# Recognition of a strand-and-loop surface on Q54MT0 by a nanobody

A protein surface made of strands and loops poses a mixed chemical problem. Its polar groups need new partners when they lose their water, its hydrophobic side chains need cover, and its charges need compatible neighbours. The site considered here, on the protein with UniProt accession Q54MT0, makes all of these demands of a 123-residue nanobody (VHH).

Target sequence: MRPISLRLHERPITQVLFNREGDLLFVAAKDKLVSLWYTTNGERIGSYQCGGVVYSIDVSQDSKYLITASADAKARVWDVSSGRQLDSTDFEVSARSIEFSQGDKQILVVTDQVMGCQAKIHVFDFDKDEVRKLNKSYTLPSPQCKITQATWGPLNKTIFASCEDGAVRIYCTEKRELIKTILDHNKLVTRIEWTKHRIMFMTCSKDGTAKLYDTKTLKLLRTFDTGRPINAAGISPLKPHVILGGGQSAESVTTTKVDASQFKVRFFHIVYGEELGGLIGHIGPVHSICFTPDGKTFATGGEEGLVQVNHLDESYFEFDDDLVYNPPVQH

Starting binder: QVQLVESGGGLVQPGGSLRLSCAASGFTFSKYAMTWVRQAPGKGPEWIAIIFSGGSTMYDDSTKGRFTISRDNAKNTLYLQMTSLKPEDTALYYCAKESWIYDSSGQYEFDYRGPGTQVTVSS

Here is the predicted structure of the unmutated complex.
Amino acid sequence: MRPISLRLHERPITQVLFNREGDLLFVAAKDKLVSLWYTTNGERIGSYQCGGVVYSIDVSQDSKYLITASADAKARVWDVSSGRQLDSTDFEVSARSIEFSQGDKQILVVTDQVMGCQAKIHVFDFDKDEVRKLNKSYTLPSPQCKITQATWGPLNKTIFASCEDGAVRIYCTEKRELIKTILDHNKLVTRIEWTKHRIMFMTCSKDGTAKLYDTKTLKLLRTFDTGRPINAAGISPLKPHVILGGGQSAESVTTTKVDASQFKVRFFHIVYGEELGGLIGHIGPVHSICFTPDGKTFATGGEEGLVQVNHLDESYFEFDDDLVYNPPVQH
Amino acid sequence: QVQLVESGGGLVQPGGSLRLSCAASGFTFSKYAMTWVRQAPGKGPEWIAIIFSGGSTMYDDSTKGRFTISRDNAKNTLYLQMTSLKPEDTALYYCAKESWIYDSSGQYEFDYRGPGTQVTVSS
Repeated sequence: MRPISLRLHERPITQVLFNREGDLLFVAAKDKLVSLWYTTNGERIGSYQCGGVVYSIDVSQDSKYLITASADAKARVWDVSSGRQLDSTDFEVSARSIEFSQGDKQILVVTDQVMGCQAKIHVFDFDKDEVRKLNKSYTLPSPQCKITQATWGPLNKTIFASCEDGAVRIYCTEKRELIKTILDHNKLVTRIEWTKHRIMFMTCSKDGTAKLYDTKTLKLLRTFDTGRPINAAGISPLKPHVILGGGQSAESVTTTKVDASQFKVRFFHIVYGEELGGLIGHIGPVHSICFTPDGKTFATGGEEGLVQVNHLDESYFEFDDDLVYNPPVQH
Repeated sequence: QVQLVESGGGLVQPGGSLRLSCAASGFTFSKYAMTWVRQAPGKGPEWIAIIFSGGSTMYDDSTKGRFTISRDNAKNTLYLQMTSLKPEDTALYYCAKESWIYDSSGQYEFDYRGPGTQVTVSS
């Protein structure tokens, strides 16, 4: 099955995201745009223009609201179907990460660390029925390092922050204080990705590894070592598979020859840790990966501005399971 | 050159119906999403419906259930069937090639070329 290629953006993709139904694909990029696409055929629906690089996006469970975090120091709320901006709030510095709570009652925003300003984790109440959608609630104590992402833990009882120093920091939302630091990576943690029902989570790092944890005990279950920086993971909701993507940026590599295989997305079995295969298509580092909730489609976004939409066929669901789960034992 | 010519507007009473047409030329019509946009006096343009090259549709909430967008790729023609018309639907209606960009100033940007067709709903 050949992927559908989306070539609107000419700047690095920062995030790809499906809605809950899986029929809509949102793409954020450094060209200040979020583009909206129909998943099945890759047809462009529209765009949302911000005043700066869009670092992070999320969509509400009912698919009615898009939220954006951008370099112009704003978080914005958009009406998905009309494209209208419904609300915004200002920060002192760039907004780097944004996410709805489970149930869409709150919004989590991370702001950047620059000279004279520490990174902050902000929580807003989201009031979908009011004119003013974003209402300040609280701020968490600063970890005093750059934060790449913050995400809600199970039942919104915790907030997990991935940090530039290689730590994952976990906050209690009730006490509003840091309760755990996991320092298992030796370079920047780029992403935290949840399994279905949030019973496990995966960390990705520039140290070339992804690490899988039990959410309840925080026990490290498995390390995936790809040998190259990992920027993103997509965890299948149907199969015990993860897709890892990344690669070294051109600024840190001075070779005259770029092998496209270094940017392939790689499939791993979560339980056995074995590599199942890979897909070549990107010519630069992969920055974001997302599955549809039904697990039949995934999207990838790269440094070169390419987005690929992959509709998985029967061979993915049959072949990989027989190879790993139920290997041919006969003969 | 891209040309879009809208027609089918007129004066209608509340609760009435109209069918708008948009004749397209100068591009491969069947390969593009097409949009109906309206602009009331003193307001910015508003998209109201999109139809994709494959026939899937998307509607603004204000017109969902009352308006139906369709296309005939053999005739290079886009249609808007409007029913249950209200005075608030009074506007100049345009068709646009492709989708919208909604900018941070609160304005839509559309690629429309035609004069539009006036729809007036009055009691």

All structures and changes in binding described here are computed, and none is measured. Residues are numbered sequentially along each chain, without an antibody numbering scheme. Each step applies substitutions to the current lead, the best design so far.

## Step 1: I101T and S104E

Two residues in the binder's third complementarity-determining region (CDR3) change, Ile101 to threonine and Ser104 to glutamate. The starting design has no reliable placement on the target, so neither has assignable contacts. According to the prediction, the pair makes the binder no better or worse at holding the target. The placement remains uncertain, and the starting design is kept.

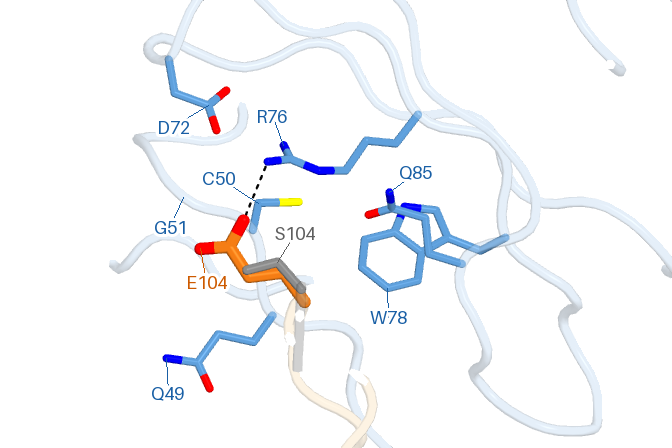
S104E near target Gln49, Cys50, Gly51 and Asp72, with the old side chain gray, the new one orange and target residues blue. In every panel, a dashed line is a polar contact in that particular model; the text goes by what most predictions agree on, which may be fewer bonds.

## Step 2: S99T and S104P

In CDR3, Ser99 gains a methyl group and Ser104 becomes proline, again with no known contacts beforehand. For predicted binding, the substitutions are inconsequential. No convincing pose emerges, and neither is retained.

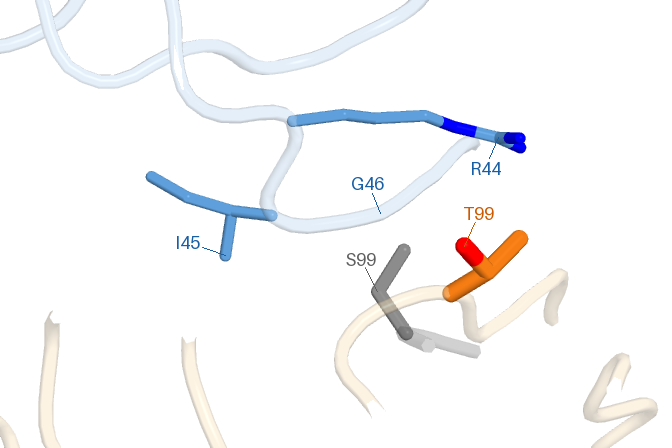
S99T with target Arg44, Ile45 and Gly46.

## Step 3: Y112W

Tyr112, at the end of CDR3 and without a defined partner, becomes the larger tryptophan. One would expect this variant to bind just as poorly as the current lead. It too lacks a trustworthy pose, so the starting design stays.

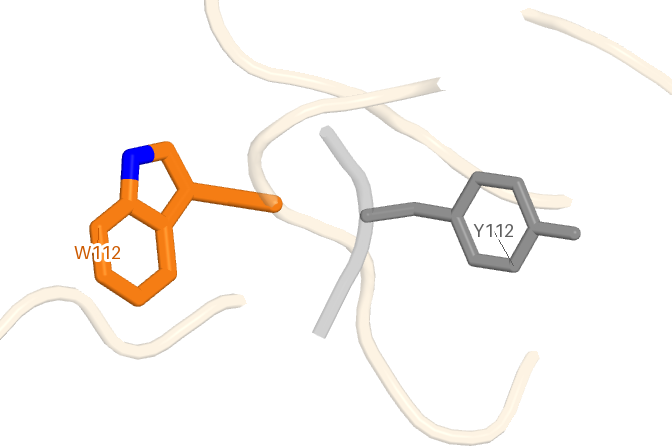
Y112W, with the old binder laid onto the new pose and no target residue near enough to draw.

## Step 4: I50T, I101T and S104P

Threonine replaces Ile50 in CDR2 and Ile101 in CDR3, and proline replaces Ser104. None of the old residues has established contacts. Modelled binding improves greatly, and this variant becomes the current lead.

The binder now has a defined pose. Its Thr101 rests against target Ser47 and its Pro104 against target Gln49 and Cys50, while Thr50 makes no lasting contact. Proline restricts the backbone and may help to shape the loop. I101T and S104P have each appeared in other pairings without benefit, so the gain may depend on their combination, on an indirect effect of I50T, or on both.

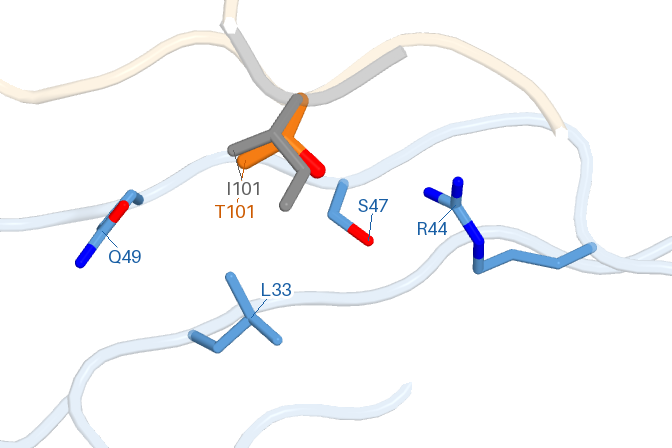
I101T with target Leu33, Arg44, Ser47 and Gln49.

## Step 5: W100N and T101L

Binder Trp100 becomes asparagine, and Thr101, which touches target Ser47, becomes leucine. The tryptophan lies against target Gly46, Ser47, Tyr48, Ser81, Ser82 and Gly83, and its backbone hydrogen-bonds to Arg44 and to the Ser47 backbone. Predicted affinity stands far below that of the current lead, and the variant is dropped.

The defined pose is lost. Asparagine is probably too small to bridge strand and loop as tryptophan does, although the leucine may share responsibility.

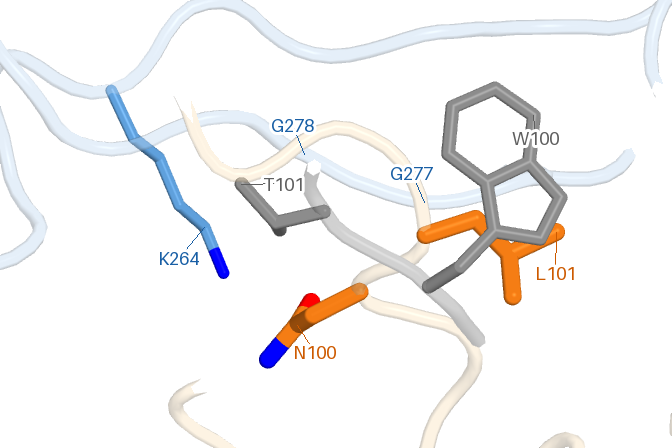
W100N and T101L, with the old binder laid onto the new pose, near target Lys264, Gly277 and Gly278.

## Step 6: M58F, T101I and P104E

Met58 in CDR2, which touches target Ile45 and Ser81, becomes phenylalanine. Binder Thr101, against target Ser47, reverts to isoleucine, and Pro104, against target Gln49 and Cys50, becomes glutamate. The prediction is that the binder holds the target slightly less well, so the current lead stays.

Phe58 keeps the contact with Ile45 but loses Ser81, and Ile101 still meets Ser47. Glu104 touches target Gly51 and approaches the like charge of target Asp72, while binder Ser56 gains a hydrogen bond to target Tyr38. The small loss may be the sum of opposing effects.

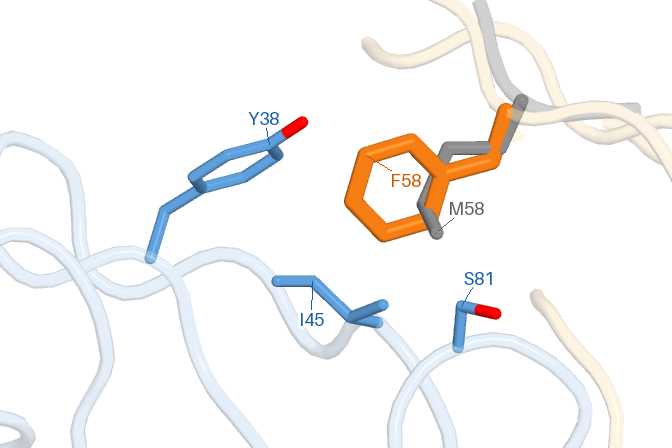
M58F with target Tyr38, Ile45 and Ser81.

## Step 7: S56Y and P104E

Ser56 in CDR2, which grazes target Tyr38, becomes tyrosine, and binder Pro104, lying on target Gln49 and Cys50, becomes glutamate. One would expect this variant to bind more tightly than the current lead, which it replaces.

The contacts do not explain the gain. Tyr56 also only brushes Tyr38, and Glu104 again sits against target Gly51 and near Asp72, where repulsion would be anticipated. Proline is evidently not indispensable at this position.

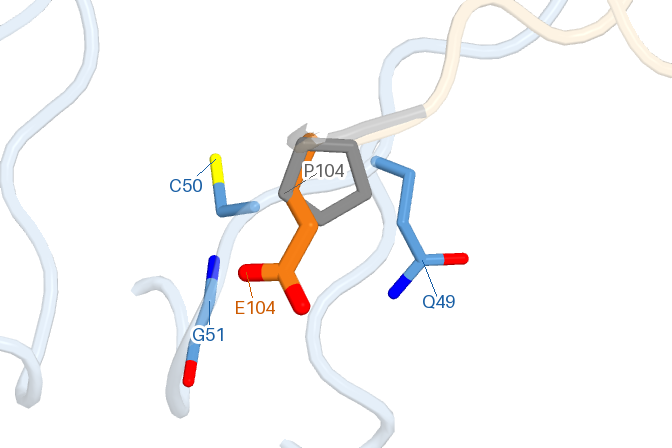
P104E with target Gln49, Cys50 and Gly51.

## Step 8: Y56R, W100Y and Y108Q

Three aromatic residues of the binder change. Tyr56, at the edge of target Tyr38, becomes arginine. Trp100, spanning target Gly46 to Tyr48 as well as Ser82 and Gly83, becomes tyrosine. Tyr108 in CDR3, hydrogen-bonded to the backbone of target Ser82, becomes glutamine. For computed binding, the combination is very harmful, and it is discarded.

No reliable pose remains. An aromatic ring alone may not replace the broad indole of Trp100, but the other two substitutions could also account for the loss.

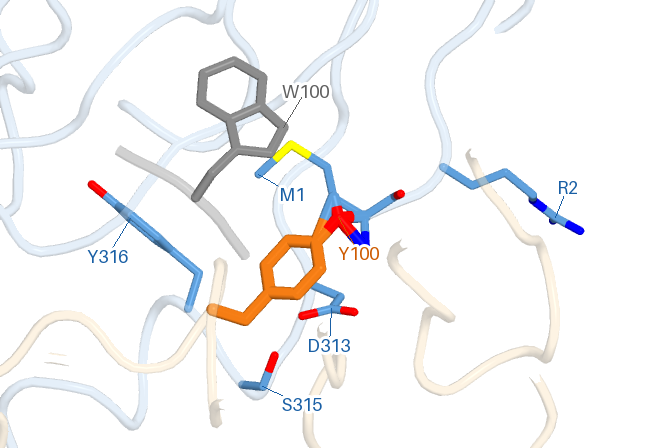
W100Y, with the old binder laid onto the new pose, near target Met1, Arg2, Asp313, Ser315 and Tyr316.

## Step 9: M58Y, S99G and W100T

Binder Met58, against target Ile45 and Ser81, becomes tyrosine. Ser99, which hydrogen-bonds to target Arg44 and the Ile45 backbone, becomes glycine, and Trp100, bridging the target's strand and loop, becomes threonine. Predicted binding deteriorates sharply, leaving the current lead in place.

The binder can no longer be placed with confidence. Glycine plausibly loosens CDR3 just where threonine removes a large packing surface, though the individual effects cannot be separated.

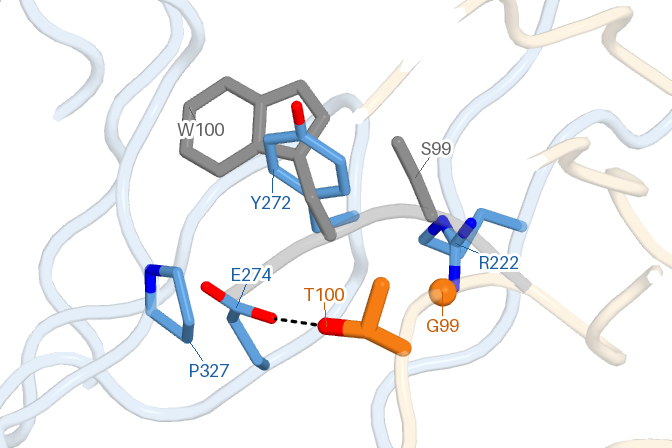
W100T and S99G, with the old binder laid onto the new pose, near target Arg222, Tyr272, Glu274 and Pro327.

## Step 10: Y56S, D103N, E104P and E109T

Binder Tyr56, grazing target Tyr38, returns to serine, and Glu104, by target Gly51 and Asp72, returns to proline. Also in CDR3, Asp103, which skims target Gln49, becomes asparagine, and Glu109, without a stable partner, becomes threonine. Computed affinity stands above that of the current lead, and all four substitutions are carried forward.

Pro104 regains Gln49 and Cys50, while Ser56 and Asn103 make only marginal contact and Thr109 none that persists. This design differs from that of step 4 only by D103N and E109T, so its advantage over that design belongs to this pair. Both remove negative charge, which may ease longer-range repulsion or alter the loop's conformation; direct contacts offer no explanation.

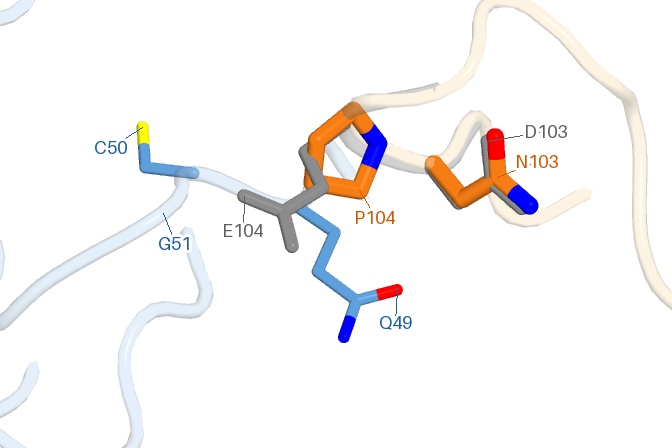
E104P and D103N with target Gln49, Cys50 and Gly51.

## Step 11: S99T

Binder Ser99, hydrogen-bonded to target Arg44 and the Ile45 backbone, becomes threonine. According to the prediction, the binder holds the target about as well as before, and serine is kept.

Threonine retains a hydroxyl group and both hydrogen bonds. It adds packing against Arg44 and Ile45, apparently to little advantage.

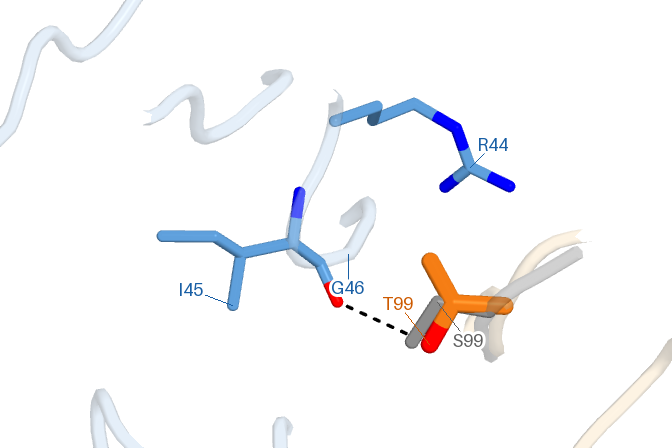
S99T beside target Arg44, Ile45 and Gly46.

## Step 12: T63V, S99T and T101I

Framework Thr63, which has no regular target contact, becomes valine. Binder Ser99, bonded to target Arg44 and Ile45, becomes threonine, and Thr101, on target Ser47, becomes isoleucine. For predicted binding, the set is harmful, and it is not adopted.

Thr99 behaves as before, and Ile101 still touches Ser47. Elsewhere, binder Pro104 and Tyr108 gain packing against target Gly51 and Arg84, respectively, but binder Met58 loses target Ser81 and framework Asp60 loses its salt bridge to Arg84. Since S99T alone is neutral, T101I or T63V is the likelier cause.

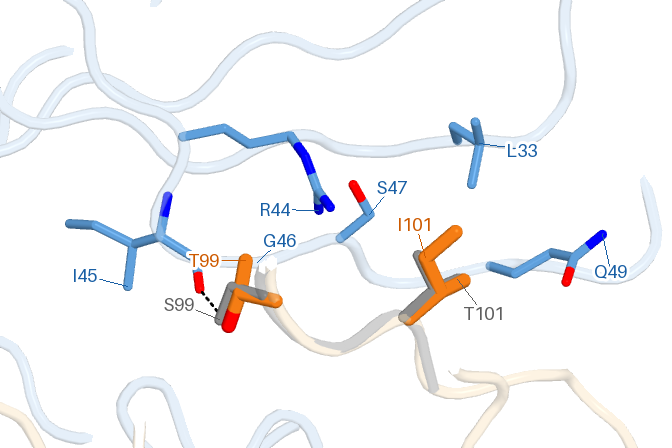
S99T and T101I with target Leu33, Arg44 to Ser47, and Gln49.

## Step 13: S99T, T101I and D111E

The same substitutions of binder Ser99 and Thr101, which face target Arg44, Ile45 and Ser47, now accompany a change to glutamate at Asp111, a CDR3 residue with no consistent contact. One would expect this variant to bind more weakly than the current lead, which is retained.

Thr99 and Ile101 repeat their contacts, and Glu111 finds no steady partner. Binder Tyr108 gains packing against target Arg84, while Pro104 loses target Cys50. T101I is common to this loss and those of steps 6 and 12, suggesting that the smaller, polar threonine better suits the surroundings of Ser47, although the substitution is never tested alone.

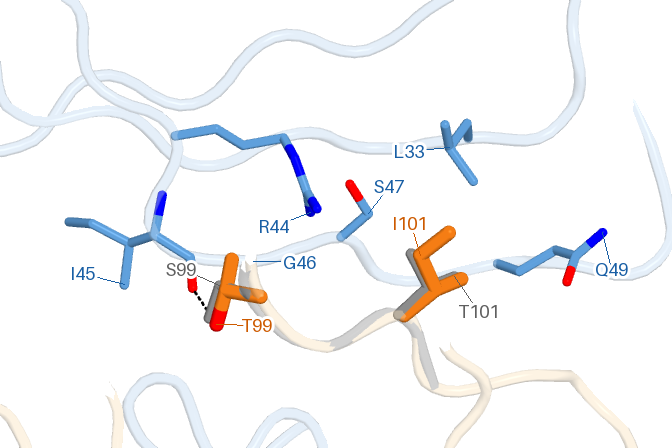
S99T and T101I beside target Arg44, Ile45, Ser47 and Gln49.

## Step 14: A33H

Ala33 in CDR1, lightly touching target Glu43, becomes histidine. Modelled binding deteriorates greatly, and alanine stays.

His33 presses against target Tyr38 and Ile45, and binder Ser99 and Trp100 gain contacts with Ile45 and target Ser81, respectively. In CDR2, however, Phe52 loses its packing against Glu43, Ser53 its backbone hydrogen bond to Glu43, and Met58 its contact with Ile45. The larger ring seems to crowd CDR2 away from its partners.

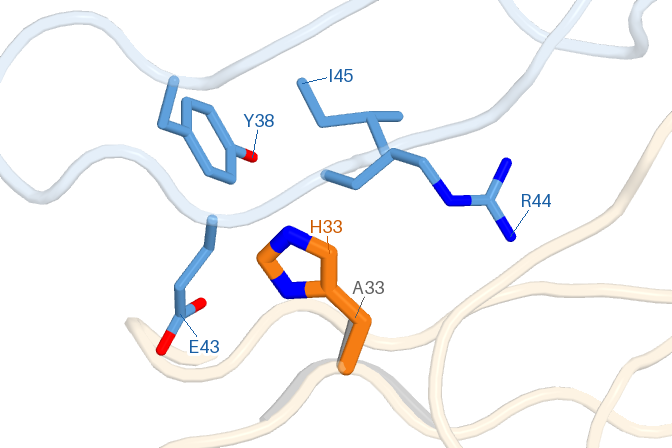
A33H, with the old binder laid onto the new pose, near target Tyr38, Glu43, Arg44 and Ile45.

## The resulting design

The best design is that of step 10, which carries I50T, I101T, D103N, S104P and E109T. It is predicted to bind far better than the start, with a confidently modelled interface.

Final binder: QVQLVESGGGLVQPGGSLRLSCAASGFTFSKYAMTWVRQAPGKGPEWIATIFSGGSTMYDDSTKGRFTISRDNAKNTLYLQMTSLKPEDTALYYCAKESWTYNPSGQYTFDYRGPGTQVTVSS

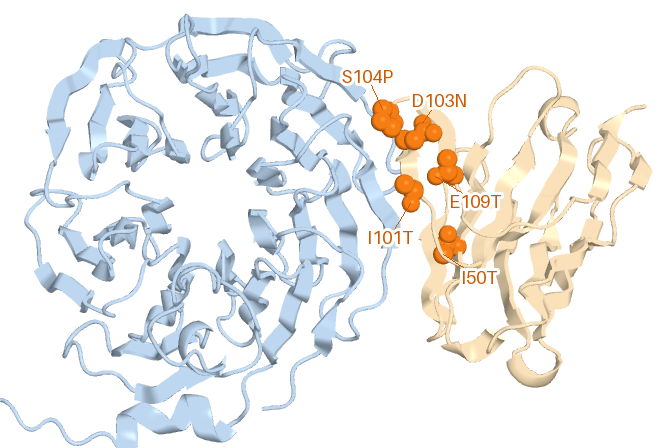
The whole final complex, with the target pale blue, the binder pale orange and side chains that differ from the start as orange spheres.

## What the site asks of a binder

The predictions favor a CDR3 that pairs with the target's strand, the backbones of binder Trp100 and Tyr102 bonding to that of target Ser47, and Tyr102 also to Gln49. They favor tryptophan at position 100 to bridge strand and loop: every variant lacking it loses the pose, though each carries other changes. Position 99 accepts serine or threonine, position 101 appears to prefer threonine, and proline fits at 104 without being essential. Neutral residues at 103 and 109 are favored as a pair over acidic ones.

Around this core, binder Phe52 and Met58 give hydrophobic cover to target Ile45, and Ser53 hydrogen-bonds to target Glu43. Binder Trp47 and Tyr108 lie against target Ser82, while Tyr108 and the acidic Asp60 engage target Arg84. These roles rest on the modelled structure rather than on isolated substitutions. The predictions argue against shrinking Trp100, against larger hydrophobic residues at 101, and against bulk such as histidine at 33, where new contacts appear to cost more valuable ones.